Mutating a nanobody against a CspA family cold shock protein

Our target is a CspA family cold shock protein from Actinomycetes: MTQGTVKWFSGAKGFGFITPAGGGRDLFVHHSEVQDYDFTGLADNLAVEFEVSEGQKGPQAKSVRVL

We start from this nanobody, numbered sequentially along its chain: QVQLQESGGGLVAAGGSLRLSCAASGNIFNIKVAGWYRQAPGKERELVASIKSSGTTYYADSVKGRFTISRDNAKNTVYLAMASLKPEDTAVYYCAAIIRKPPGETYPDPSGGMYWGQGTQVTVSS

Predicted starting complex, target first:
Amino acid sequence: MTQGTVKWFSGAKGFGFITPAGGGRDLFVHHSEVQDYDFTGLADNLAVEFEVSEGQKGPQAKSVRVL
Amino acid sequence: QVQLQESGGGLVAAGGSLRLSCAASGNIFNIKVAGWYRQAPGKERELVASIKSSGTTYYADSVKGRFTISRDNAKNTVYLAMASLKPEDTAVYYCAAIIRKPPGETYPDPSGGMYWGQGTQVTVSS
């Protein structure tokens, strides 16, 4: 599991980006990967835990949980 | 295919009440999250209320205390009870839901599991 913070997330569009704590590119996150997702989305700068996975469009965050 | 159908909109005098319904039909395993958005002329669509499968709710500050979201999982239906209506509540109200399909529905889903209704007009006269 990797940690990071939410850069931004659009609740209406259902996706956003996470900045990983250890550096590197921001990671795409889709609402289907967010535990306990609500239409309010994820607030900027929330601390999250996730797995990094390689998707068709590059690395993304999977199994995202708010800490 | 999954569809959301809103009903219950209309014209109502200020101070009045309406109850919106959103029925989900089609090949549905469950509704993970449901909510109501609204869009007034010249404004962006805004989240009004949402409800998780756990029963946890969210309300926008502008409607808190006046609107109540609820769900009937047996009917795959979500409700928005609207009381003490004001002219500024006038908008098209859209139902949205994140819906899981049964196992074996394995094709790319352009919606990503998120579905929207067509909207229902609510008009509150002064």

Every structure and effect we discuss is computed, and none is measured.

We begin with I98R, in the binder's CDR3, where isoleucine rests against target H31, Y37 and F39. The mutation is predicted to impair binding. No reliable complex emerges, but a long, charged side chain probably suits these aromatic rings poorly. The starting design remains our template, the best so far.

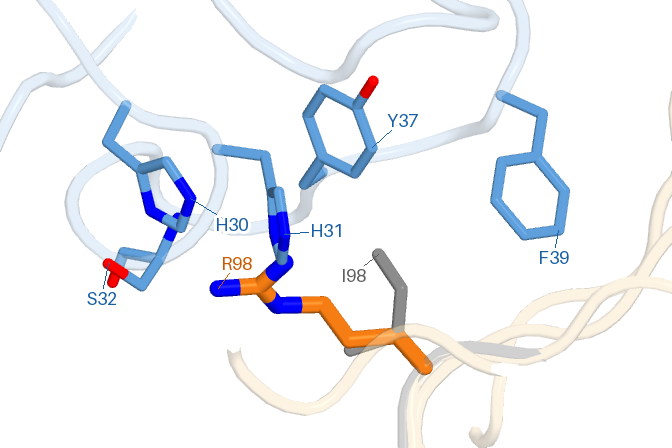
I98R overlaid on the template's pose near target H31, Y37 and F39, with the old side chain gray, the new one orange and target residues blue. In every panel, a dashed line is a polar contact in that particular model; the discussion ignores those that don't recur across predictions.

Next comes V33I/A96M/I98R/G112S. Binder V33, A96 and I98 all touch target F39, while the G112 backbone hydrogen-bonds to target H31. Predicted affinity falls, and the binding geometry is uncertain. I98R was unfavorable alone, so we cannot judge its companions.

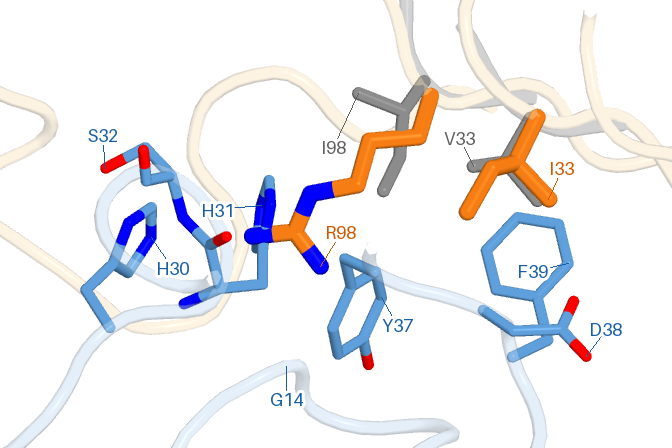
I98R and V33I overlaid on the template's pose near target H31, Y37 and F39.

In CDR2, S50V replaces a serine that hydrogen-bonds to target D38 and touches F39. This candidate is predicted to diminish binding. We have no dependable structure, but valine lacks a hydroxyl, so losing the bond to the aspartate is a likely cause.

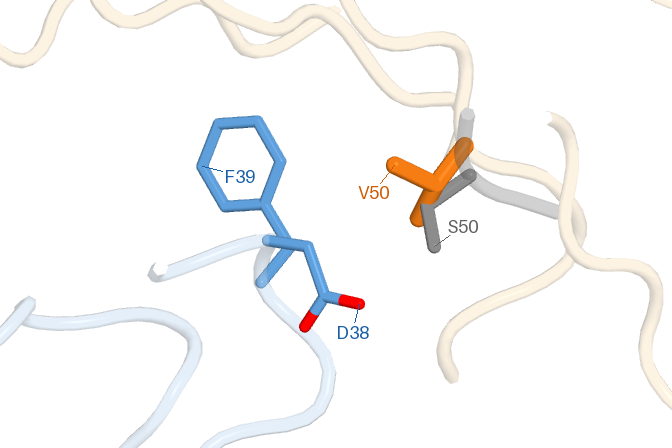
S50V beside target D38 and F39.

Now take V33I/G35Q/Y58R/A96G. Binder V33 and A96 contact target F39, G35 grazes it, and Y58 lies against target T40. Predicted affinity drops, with no clear placement of the binder. Glutamine might crowd the phenylalanine, or glycine leave a gap beside it, but neither effect is isolated.

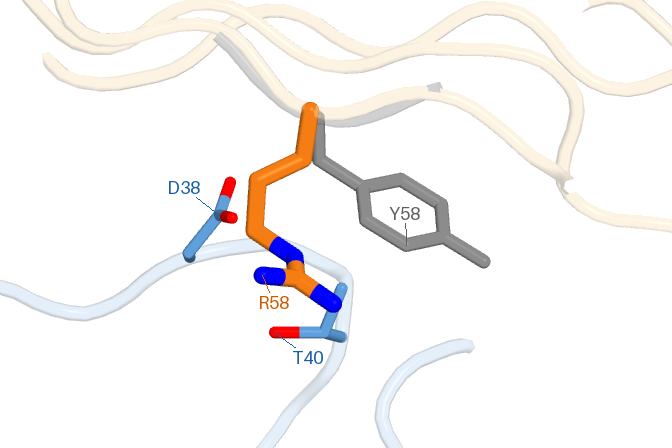
Y58R overlaid on the template's pose near target D38 and T40.

G35N/K52E/Y58F/M114L alters binder G35 and M114 beside target F39, Y58 against target T40, and K52, which forms a salt bridge with target D36. Together they are predicted to impair binding, and the complex is unresolved. Glutamate facing target D36 and D38 could be repelled, though any of the four mutations may contribute.

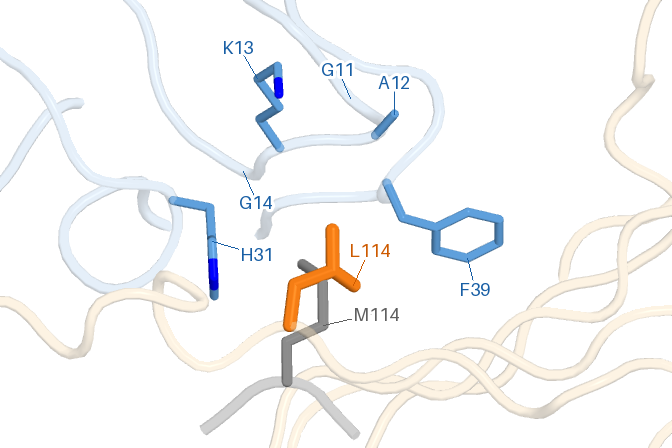
M114L near target K13, H31 and F39.

With V33H/S50D/I98G/G112R, we change three binder residues that touch target F39, plus the glycine bonded to target H31. Predicted affinity falls. Without a trustworthy structure, we can only suspect the lost hydrophobic surface, or the acid placed beside target D38.

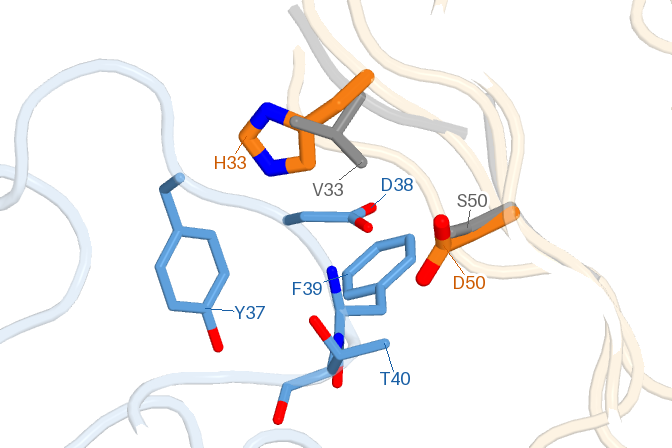
V33H and S50D overlaid on the template's pose near target D38 and F39.

V33L, in CDR1, adds one carbon to a side chain that touches target F39. It is predicted to improve binding. Leucine now reaches target Y37 and D38 as well, although binder S50 gives up its contact with F39. The longer side chain apparently fills space that valine leaves open, and this candidate becomes the template.

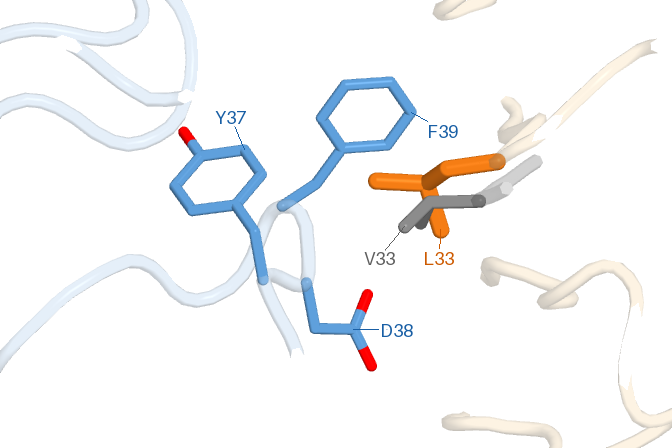
V33L beside target Y37, D38 and F39.

On that background, Y58K replaces the CDR2 tyrosine lying against target T40. Predicted affinity goes down. Lysine forms a salt bridge with target D38, but both it and binder L47 lose touch with T40. An added charge pair, it seems, need not repay lost packing.

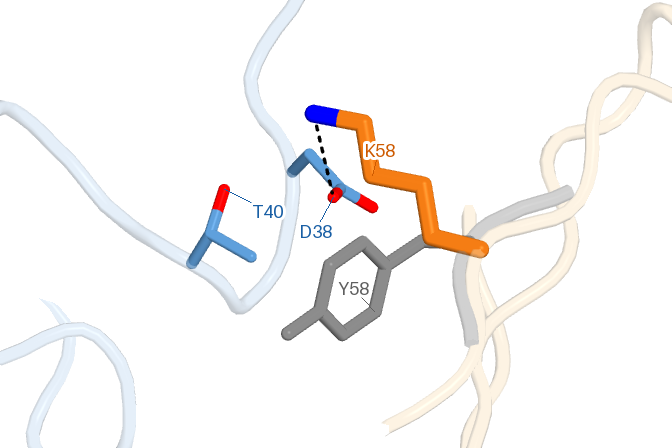
Y58K near target D38 and T40.

L33F puts a ring where the binder's leucine meets target Y37, D38 and F39. This is predicted to diminish binding sharply, and no convincing complex forms. Since leucine outperforms valine, the likely lesson is a size limit, with phenylalanine too bulky or rigid for the space.

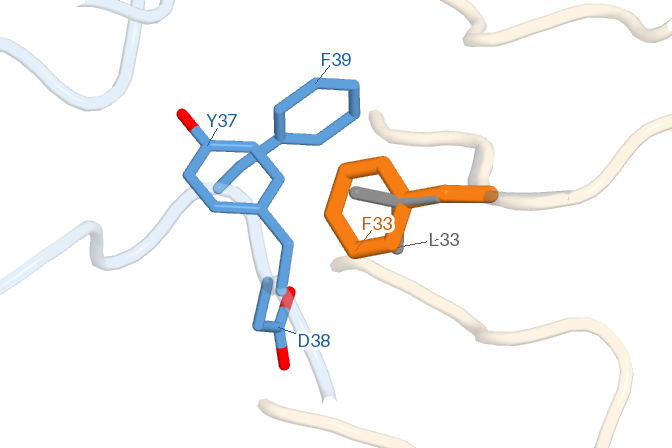
L33F overlaid on the template's pose near target Y37, D38 and F39.

Consider A34N/I99T/D109G/M114L. Binder A34 only brushes target F39, I99 and D109 have no lasting target partners, and M114 touches target K13 and F39. The set is predicted to boost binding and becomes the template. The mutated positions keep the same contacts, but elsewhere binder Y37 gains a hydrogen bond to the target G11 backbone, binder K101 a salt bridge with target E33, and binder Y107 a contact with target H30. Perhaps CDR3 settles differently, though no single mutation can take the credit.

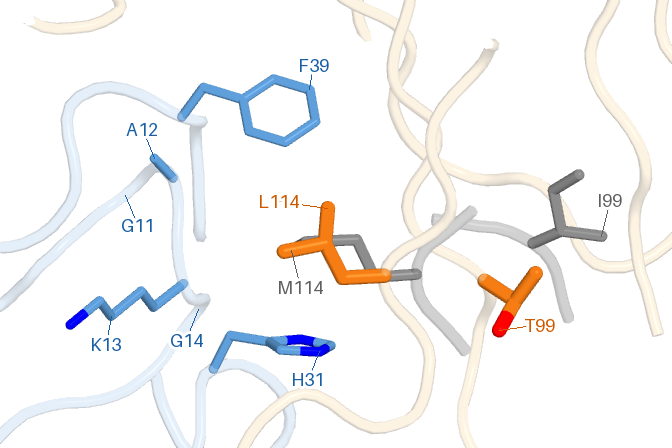
M114L and I99T, with target G11, K13 and F39.

L33V restores the binder's original valine, where leucine spans target Y37, D38 and F39. Predicted affinity falls steeply. Valine keeps D38 and F39 but misses Y37, and the hydrogen bond from binder S50 moves from the D38 side chain to its backbone. This supports the idea that leucine's reach matters.

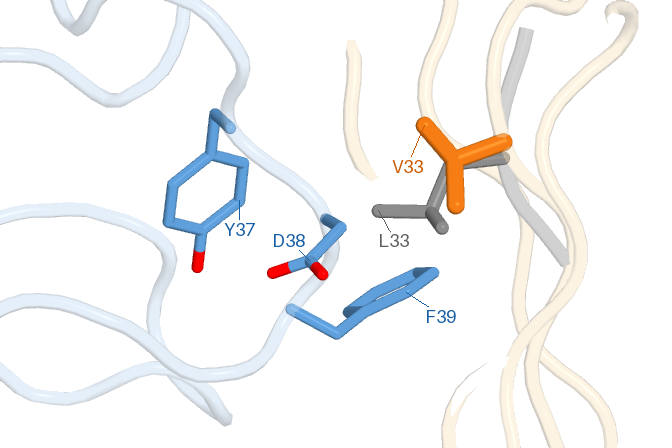
L33V beside target Y37, D38 and F39.

In CDR3, S111N changes a serine that hydrogen-bonds to the backbone of target K13. The mutation is predicted to impair binding. Asparagine loses that bond and merely skims target K13, F15 and H30, presumably because its longer side chain cannot match the hydroxyl's geometry.

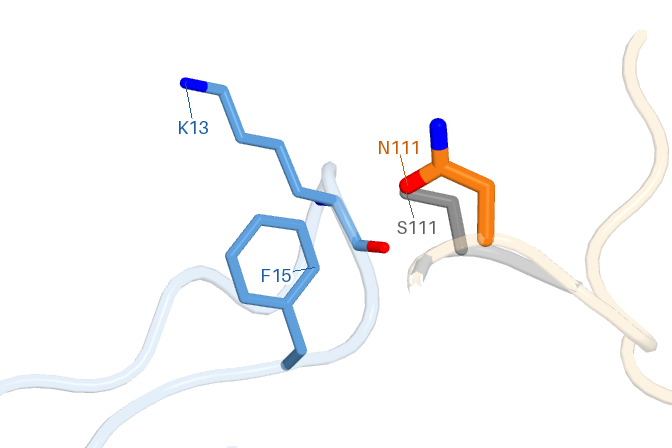
S111N near target K13 and F15.

Our next candidate is Y58D/S111L/G112M/L114Y. Binder Y58 touches target T40, S111 bonds to target K13, the G112 backbone bonds to target H30 and H31, and L114 contacts target K13 and F39. Predicted affinity plunges, leaving no credible arrangement. Three enlarged CDR3 residues may crowd the interface, and the aspartate may repel target D38.

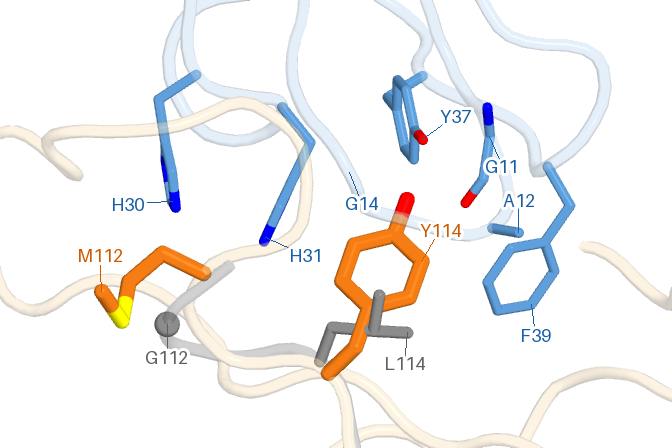
L114Y and G112M overlaid on the template's pose near target H30, H31 and F39.

N34L/G35L/Y107S/S111G changes two CDR1 residues at the edge of target F39, the tyrosine against target H30, and the serine bonded to target K13. It is predicted to impair binding severely. The binder's position is uncertain, but lost CDR3 contacts and added CDR1 bulk are both plausible causes.

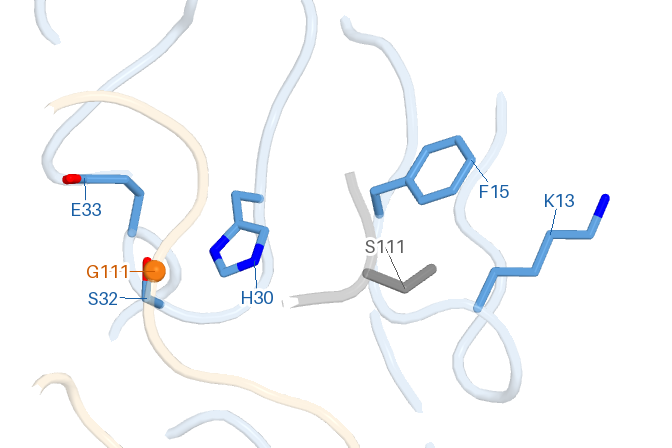
S111G overlaid on the template's pose near target K13, F15 and H30.

E105Y swaps a CDR3 glutamate that makes no persistent contact with the target. Predicted affinity rises, giving us a new template. Tyrosine finds no steady partner either, and the salt bridge between binder K101 and target E33 disappears. The contacts do not explain this gain.

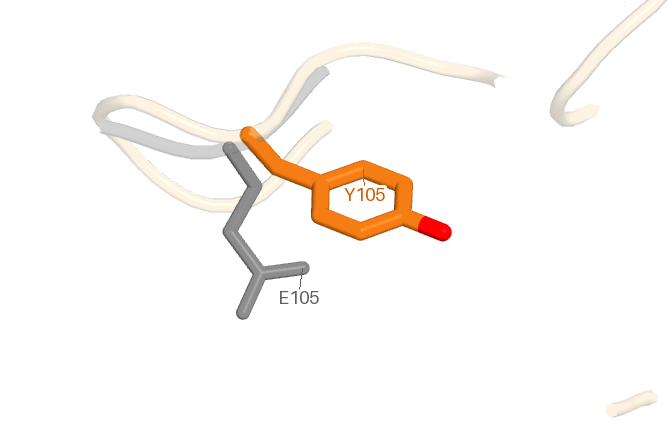
E105Y, with no target residue close enough to draw.

In L33V/Y58K/Y107F/L114R, both binder leucines adjoin target F39, while Y58 meets target T40 and Y107 meets target H30. The combination is predicted to diminish binding greatly and yields no reliable structure. L33V and Y58K were each unfavorable alone, and arginine near target K13 might add repulsion.

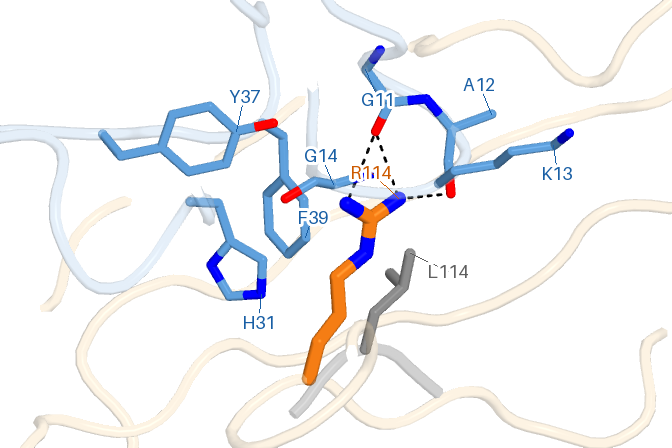
L114R near target K13, Y37 and F39.

K52H replaces the CDR2 lysine that pairs with target D36 and leans on D38. Predicted affinity falls a long way. Histidine holds no stable target contact, and binder S50 trades its hydrogen bond with D38 for a contact with target F39. Shorter and mostly uncharged, histidine probably cannot serve this acidic loop as lysine does.

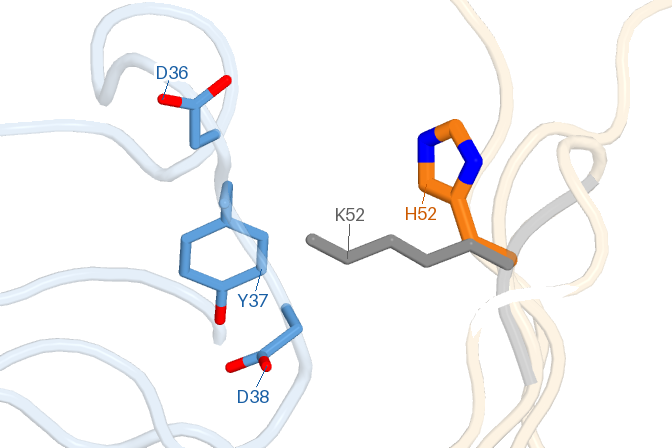
K52H near target D36, Y37 and D38.

The best design therefore carries V33L/A34N/I99T/E105Y/D109G/M114L. Its interface is modelled with confidence, and it is predicted to bind far better than the start: QVQLQESGGGLVAAGGSLRLSCAASGNIFNIKLNGWYRQAPGKERELVASIKSSGTTYYADSVKGRFTISRDNAKNTVYLAMASLKPEDTAVYYCAAITRKPPGYTYPGPSGGLYWGQGTQVTVSS

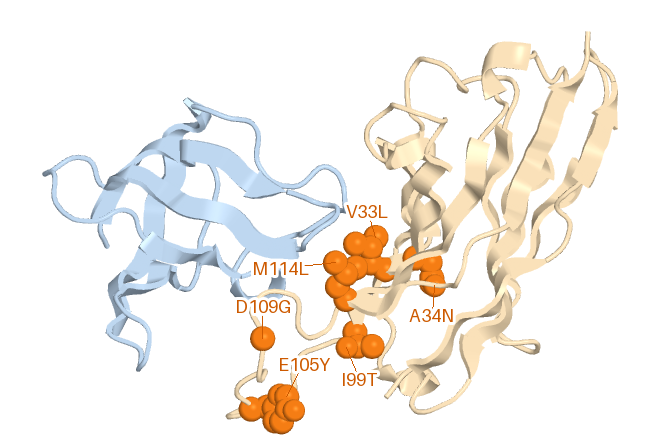
The whole final complex, with the target pale blue, the binder pale orange and side chains that differ from the start as orange spheres.

So what does this target want? The predictions favor a snug hydrophobic pocket around target F39, built from binder L33, Y37, L47, A96, I98 and L114. At position 33 they prefer leucine to both the smaller valine and the larger phenylalanine, and at 98 they prefer isoleucine to arginine. Beside that pocket, they favor a long, positive side chain at binder 52 for target D36, a small hydroxyl at 50 for target D38, and tyrosine at 58 against target T40.

Along CDR3, the favored design bonds S111 to the target K13 backbone and G112 to target H30 and H31, while Y107 rests on target H30 and P110 on target F15 and F28. Of those four binder residues, only S111 is tested alone. The predictions argue against putting charge or too much bulk around target F39, replacing the serines that make hydrogen bonds, removing the lysine that faces the acidic loop, or trading the packing at target T40 for a salt bridge.